Side-chain preferences of a minibinder against a Helicobacter toxin domain

An arginine on one of the target's strands lies beside a nonpolar patch of leucine, methionine and isoleucine, offering charge, hydrogen bonds and a greasy surface in one place. Further arginines and lysines surround it. The target is a Bacterial toxin 50 domain-containing protein from Helicobacter, and the binder is a helical protein of 89 residues. All structures and binding outcomes here are computational estimates, and none has been measured.

Target sequence: MENKYGLKTSNQLNKAGYKGIGSNSNVYWARDSKQIKEIWDDITEGAEILEDRINPKTGERIAMRKLSDGTILRLRKTSRTGGSAIDIGRKKPNNVIHNKAKEDGDW

Starting binder sequence: QLKIGGFTKSELQSYLDLFKGGMKKEFKAFLKKQYYMTDEDADDEYEWVYEKAEKLEKALKKNDDEKIMAILDAAPILGDFFDYIAAQQ

Structure prediction before any mutation:
Amino acid sequence: MENKYGLKTSNQLNKAGYKGIGSNSNVYWARDSKQIKEIWDDITEGAEILEDRINPKTGERIAMRKLSDGTILRLRKTSRTGGSAIDIGRKKPNNVIHNKAKEDGDW
Amino acid sequence: QLKIGGFTKSELQSYLDLFKGGMKKEFKAFLKKQYYMTDEDADDEYEWVYEKAEKLEKALKKNDDEKIMAILDAAPILGDFFDYIAAQQ
């Protein structure tokens, strides 16, 4: 996952001089919301479709998928810090893919 | 009133107090329902998220806005649970 798309973590970007992004090693940065959706379509190919969840604050529908190894994936059109995101439910730590353009999903 | 990740700092501190004050059962129920977690996975997630909550509280005490945002980026489940608590009002 991590290396297939060439994404940098917040930690890697921070070491490269980017300010205000933190140093988390479980946060990855896609280019934009289009890439978020491309990654989602790729990693969920053939996955079990679970019932959508609802963001209790915004009412946003959140797509849910389950991989064969039990990983739960969530696709969000918005996030607290801006833009669409993918949550990847790995055992410790969970990974999150945000997008640098801070673009919300249009799907 | 300045918000970070959809919360004022006062709101973040209030929700952190509730979370750390004994909401494990409620948090695990939230995880099982919203994230399709098993009970065992919810236990593991609680431990990890609790560690992030402790770091968030430290960042609040230091008034470190960038660190607050970074923690919310890394642990969206924590902020989602705070929204869930707020909605139970």

That arginine is target Arg53, against which binder Gln34 and Tyr36 initially rest. Each step mutates the best binder so far, called the template, and is compared with it.

In the first step, the E45N/M69K variant is predicted to bind more strongly. On binder helix 3, Asn45 keeps the hydrogen bond that glutamate made to target Asn94, and on helix 4, Lys69 lies against target Thr81 as methionine did. Elsewhere, binder Phe30 and Tyr35 replace Gln34 in packing against Arg53, and some backbone hydrogen bonds shift. The mutated sites keep their partners, so their contacts do not explain the gain. Both mutations enter the template.

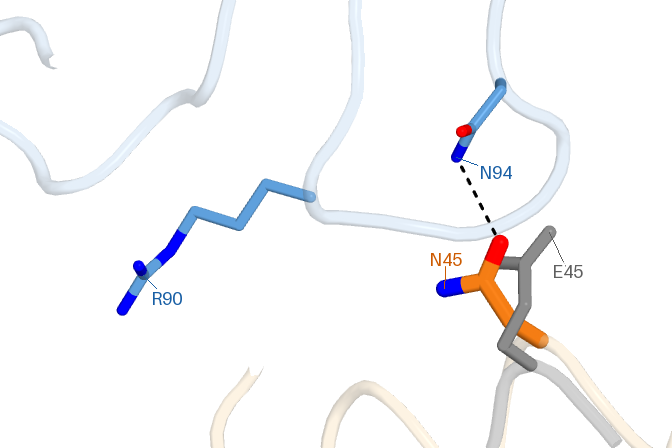
E45N beside target Arg90 and Asn94, with the old side chain gray, the new one orange and target residues blue. Dashes in these pictures mark polar contacts in a single prediction; the text counts only contacts that most of the models share.

The L16A/D44S/I77P/I85L variant is next set against this template, and its predicted binding is judged better. Binder positions 16 and 85 make no lasting target contact, and Pro77, like the isoleucine before it, only grazes the target. Ser44 gives up aspartate's packing on target Lys92. Binder Gly6 and Lys33 regain backbone hydrogen bonds to target Lys57 and Arg53. The benefit may be indirect, through the binder's shape, but no single mutation can be credited. All four are carried forward.

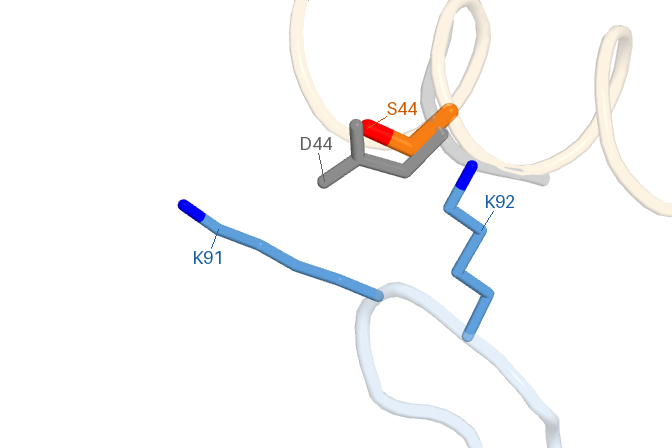
D44S with target Lys91 and Lys92.

Put simply, G6Y/E47D/A70S/A74I is predicted to make the binder stick far less tightly. Binder Tyr6 gains packing around target Lys57 and Arg80 but loses glycine's backbone hydrogen bond, while Ser70 and Ile74 add contacts with target Asn24 and Asn26. Asp47, one carbon shorter than glutamate, loses the salt bridge to target Lys92. The added contacts evidently do not offset the losses, and the template is kept.

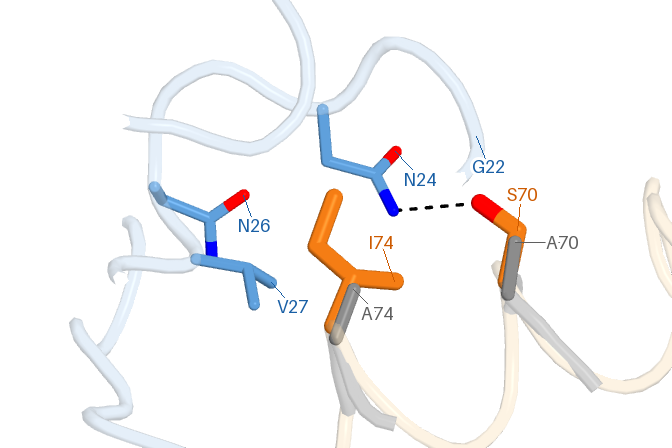
A74I and A70S near target Gly22, Asn24, Asn26 and Val27.

The Y36F/D73T/A74L/D83Y variant shows much poorer predicted binding and cannot be placed reliably on the target. In the template, binder Tyr36 extends from a loop onto target Leu50, Arg53, Met64 and Ile72, hydrogen bonding to Arg53 and the Glu51 backbone. Phenylalanine keeps the ring but lacks the hydroxyl. Also removed are binder Asp73, which hydrogen bonds to target Thr81, and Asp83, which pairs with target Lys57 and Arg80. Any of these losses could matter.

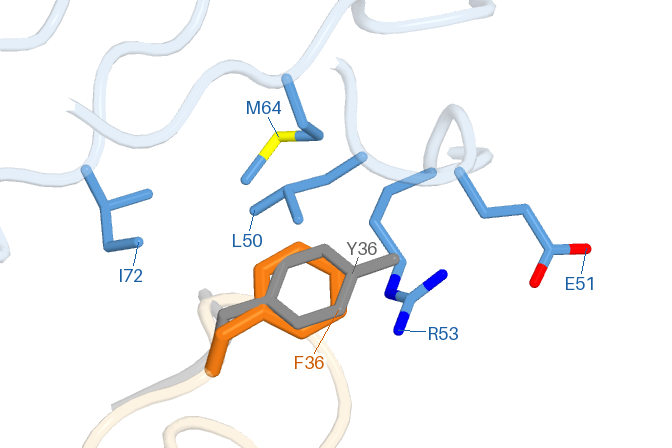
Y36F laid onto the template's pose, with target Leu50, Glu51, Arg53, Met64 and Ile72.

Upon Q34A/Y36N/W48T/K69L, the complex is expected to form far less readily. Binder Asn36 retains only target Leu50 from tyrosine's pocket, and Ala34 loses glutamine's hydrogen bond to the target Ile54 backbone. Thr48 touches target Pro93 alone, where tryptophan also covered Asn26 and Lys92. Leu69 still meets target Thr81. The smaller side chains plausibly leave too much surface uncovered.

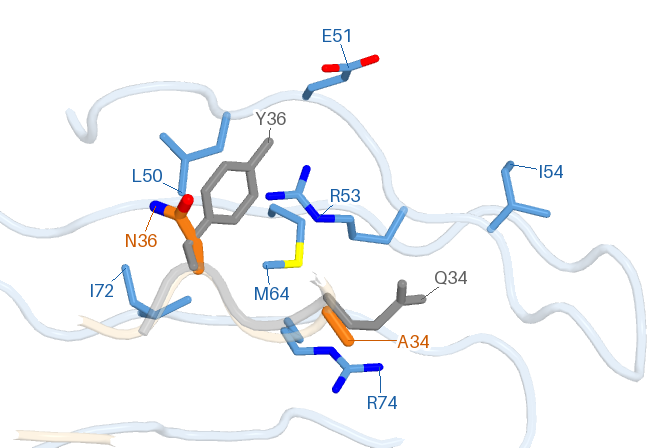
Y36N and Q34A among target Leu50, Arg53, Ile54, Met64 and Arg74.

If the binder takes on N45E/D80F, its predicted engagement is severely impaired, with no dependable bound arrangement. Glu45 merely restores the starting residue, which hydrogen bonded to target Asn94, so suspicion falls on Phe80. Binder Asp80, on helix 5, forms salt bridges with target Arg74 and Arg80, and a bulky, neutral ring cannot replace that pairing.

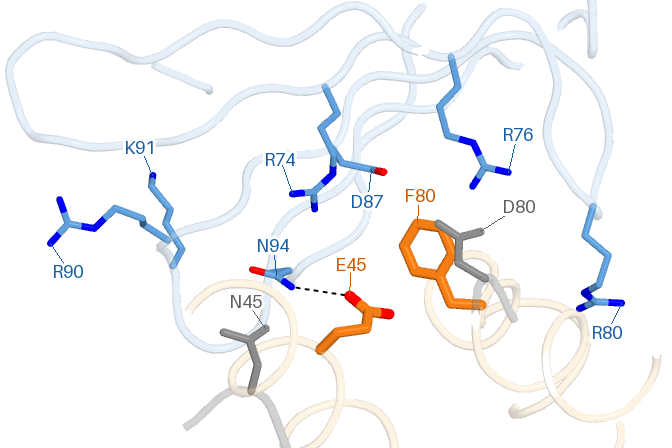
D80F and N45E with target Arg74, Arg76, Arg80 and Asn94.

The Q34Y/N45S/D83P/Y84R variant is expected to bind much less strongly, and its position on the target is uncertain. Proline removes the charge that binder Asp83 offered target Lys57 and Arg80, and may distort helix 5. Arg84 replaces a ring lying on target Pro56 with a positive charge near an already basic surface. The hydrogen-bonding amides at binder positions 34 and 45 also go, so the cause cannot be isolated.

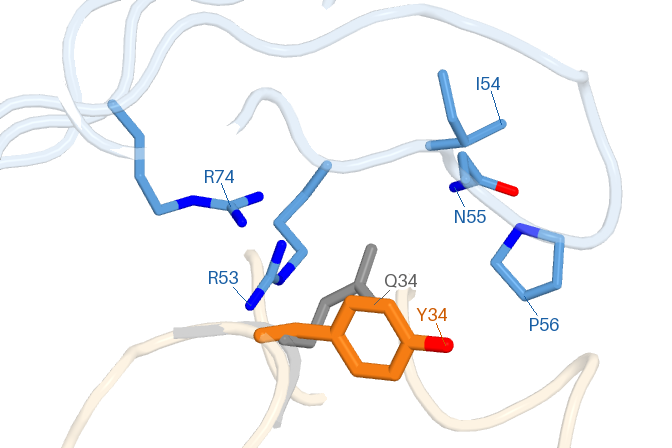
Q34Y laid onto the template's pose, with target Arg53, Ile54, Pro56 and Arg74.

For Y36Q/L72R/P76A/Y84F, predicted binding is judged far worse than the template's, and no convincing complex emerges. Glutamine can hydrogen bond but lacks the broad face of binder Tyr36. Arg72 puts a like charge where leucine rested on target Arg80, Ala76 shrinks a proline that fitted against target Arg76, Asp87 and Val96, and Phe84 drops a hydroxyl beside target Pro56. Lost packing and repulsion may both contribute.

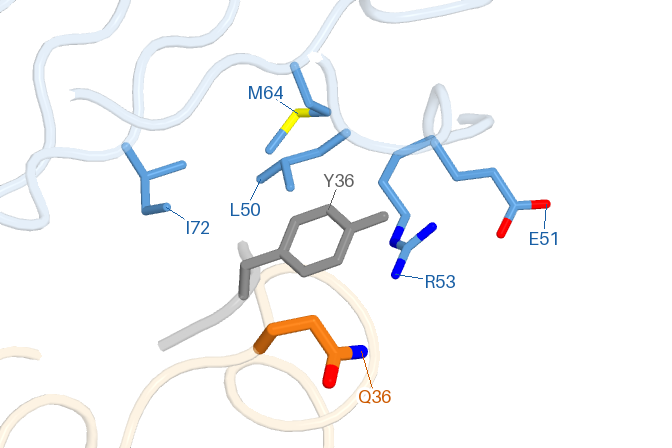
Y36Q laid onto the template's pose, with target Leu50, Glu51, Arg53, Met64 and Ile72.

In plain terms, Y36N/N45K is expected to loosen the binder's hold greatly, leaving no trustworthy placement. Asparagine at binder position 36 has already been seen to reach little of the pocket. Lys45 replaces the partner of target Asn94 with a positive charge near a lysine-rich loop, which may compound the loss.

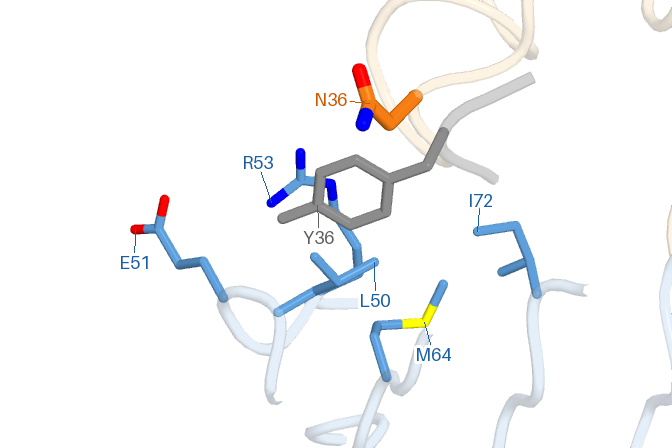
Y36N laid onto the template's pose, with target Leu50, Glu51, Arg53, Met64 and Ile72.

The D39E/K67A variant shows essentially unchanged predicted binding. Binder positions 39 and 67, on helices 3 and 4, have no persistent target contact before or after, which fits the neutral result. The template is retained.

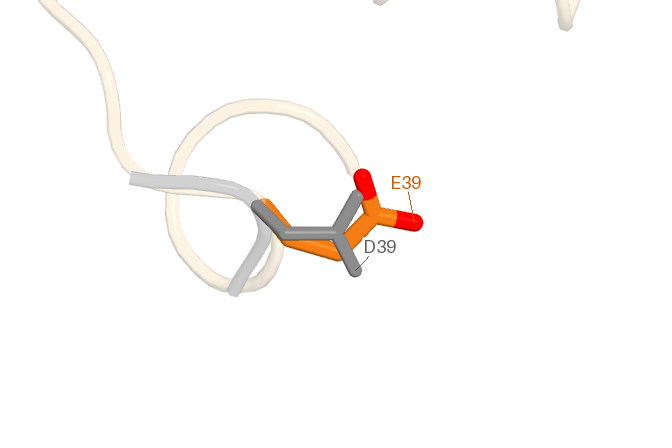
D39E, with no target residue close enough to be drawn.

With Q34W/E40Q/N45K/A70E, the modelled complex forms less readily. Binder Trp34 spreads over target Arg53, Ile54 and Pro56 but loses glutamine's hydrogen bonds, and binder Tyr84 comes off Pro56. Gln40 forfeits the salt bridge to target Lys91. Lys45 trades target Asn94 for the backbone of Arg90 and Lys91, and Glu70 adds contact with target Gly22. The new packing seems a poor exchange for the polar interactions lost.

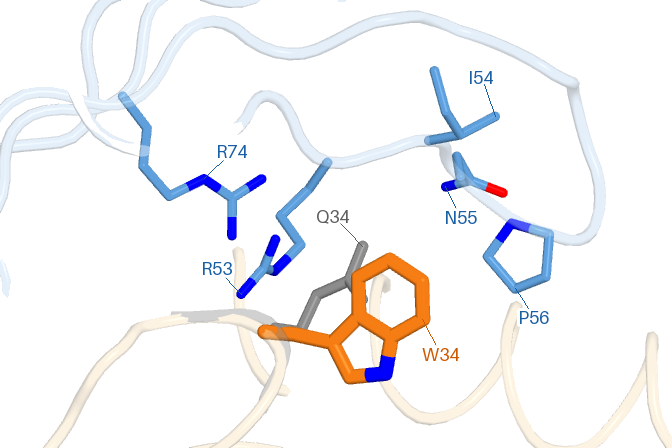
Q34W with target Arg53, Ile54, Asn55, Pro56 and Arg74.

Should the binder acquire Y35L/E47R, its engagement will likely be impaired, according to the prediction. Binder Leu35 still lies against target Arg74 but cannot hydrogen bond to it as tyrosine did. Arg47 reverses the charge that paired with target Lys92 and finds no stable partner. Binder Gln34 also loses its hold on Arg53 and Ile54, suggesting that the disturbance spreads along helix 2.

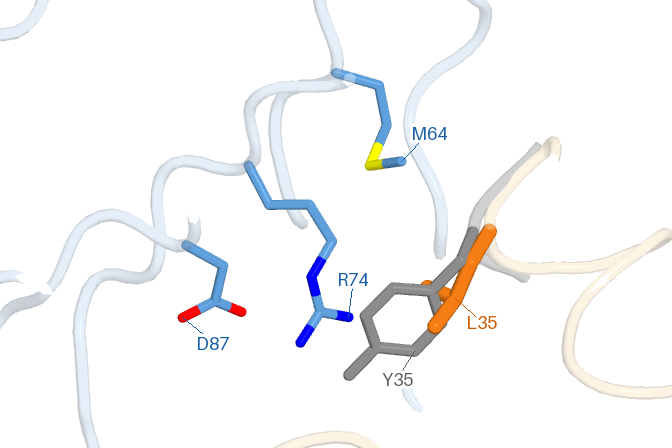
Y35L with target Met64, Arg74 and Asp87.

The G5N/Y35Q/Y36M/A70H variant is predicted to bind far less strongly. Binder Met36 reaches target Leu50 and Arg53 but not Met64 or Ile72, and loses tyrosine's hydrogen bonds. Gln35 likewise loses the bond to target Arg74. Asn5 adds packing on target Arg80 and His70 on target Ile21 and Gly22, while binder Lys69 leaves target Thr81 and approaches the like-charged Lys102. Peripheral gains apparently cannot replace the tyrosines.

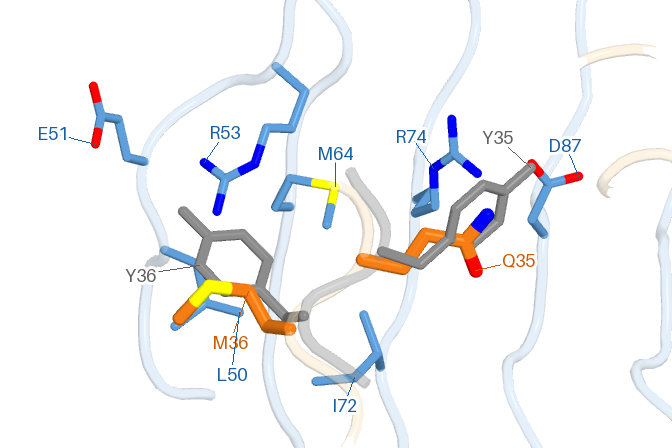
Y36M and Y35Q among target Leu50, Arg53, Met64, Ile72 and Arg74.

Compared with the template, E40K/K69R/P76A/D80E is judged worse in predicted binding. Binder Glu80 keeps the salt bridge to target Arg74 but loses Arg80 and comes close to the negative target Asp87, so length appears to matter as well as charge. Ala76 only brushes the surface that proline covered. Lys40 loses target Lys91, binder Glu47 also parts from Lys92, and Arg69 stays on target Thr81.

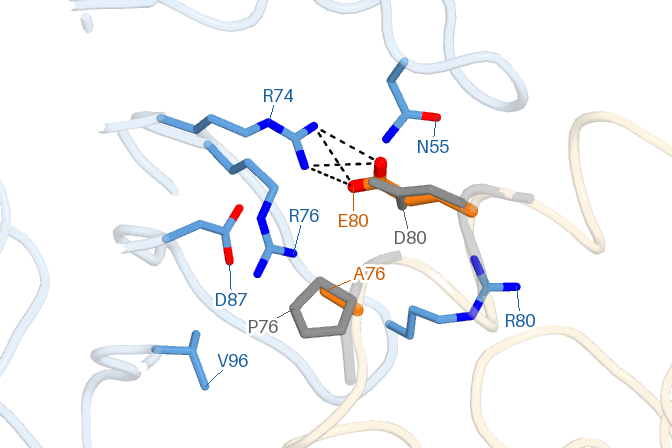
D80E and P76A with target Arg74, Arg76, Arg80, Asp87 and Val96.

Simply stated, M37Q/E66P is expected to make the binder stick less tightly. Binder Gln37 skims target Asn94 as methionine did, and Pro66 sits closer against target Gly20 than glutamate did. The losses occur elsewhere, including the hydrogen bond from binder Tyr35 to target Arg74 and the packing of Lys69 on target Thr81. Proline may perturb helix 4, although the local contacts do not settle this.

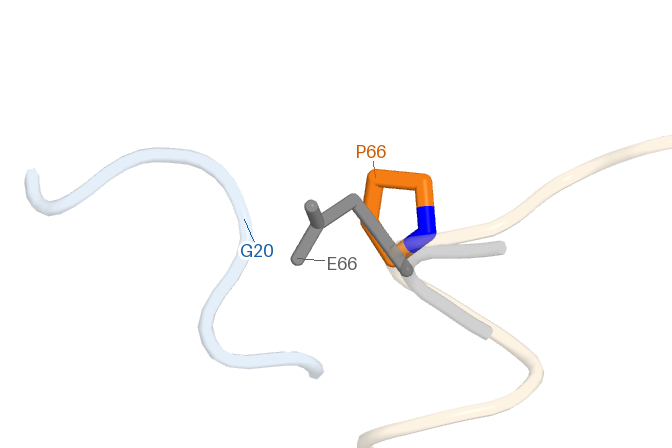
E66P beside target Gly20.

The E47K/L72Y variant shows much poorer predicted binding and has no well-defined placement. Binder Lys47 puts a positive charge where glutamate paired with target Lys92, and Tyr72 may be too large for leucine's place against target Arg80. Since the earlier charge reversal at position 47 accompanied a smaller decline, Tyr72 may share the blame.

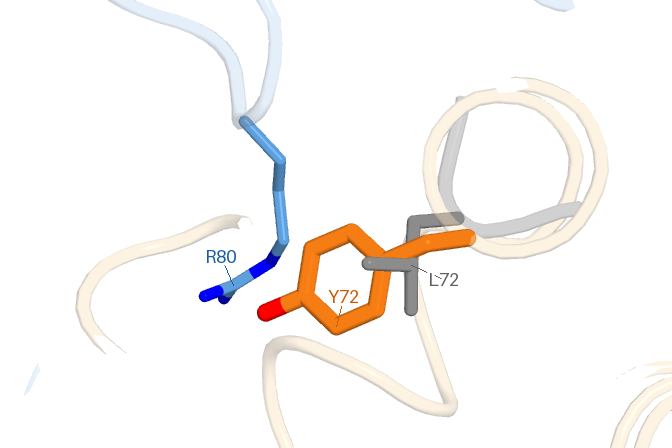
L72Y laid onto the template's pose, beside target Arg80.

The best design overall is therefore the template from the second step, carrying L16A/D44S/E45N/M69K/I77P/I85L. It is predicted to bind far better than the starting design, with a confidently modelled interface.

Final binder sequence: QLKIGGFTKSELQSYADLFKGGMKKEFKAFLKKQYYMTDEDADSNYEWVYEKAEKLEKALKKNDDEKIKAILDAAPPLGDFFDYLAAQQ

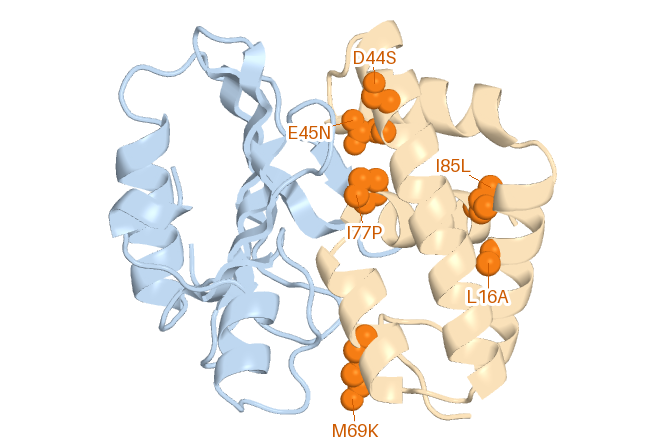
The whole final complex, with the target pale blue, the binder pale orange and side chains that differ from the start as orange spheres.

Because mutations were always combined, preferences at individual positions remain inferences. The predictions favor tyrosine at binder position 36, where a ring covers the nonpolar patch and a hydroxyl can bond beside target Arg53; every variant replacing it fares far worse. Next to it they favor hydrogen-bonding side chains, Gln34 for the target Ile54 backbone and Tyr35 for target Arg74. The basic surface appears to want acids of suitable reach: binder Asp80 for target Arg74 and Arg80, Asp83 for Lys57 and Arg80, Glu40 for Lys91 and Glu47 for Lys92. Binder Trp48, Leu72, Pro76 and Tyr84 supply close packing, while Asn45 and Asp73 bond to target Asn94 and Thr81. The predictions argue against neutralizing, reversing or resizing those acids, shrinking the aromatic residues, and adding bulk at the rim at the expense of established hydrogen bonds and salt bridges.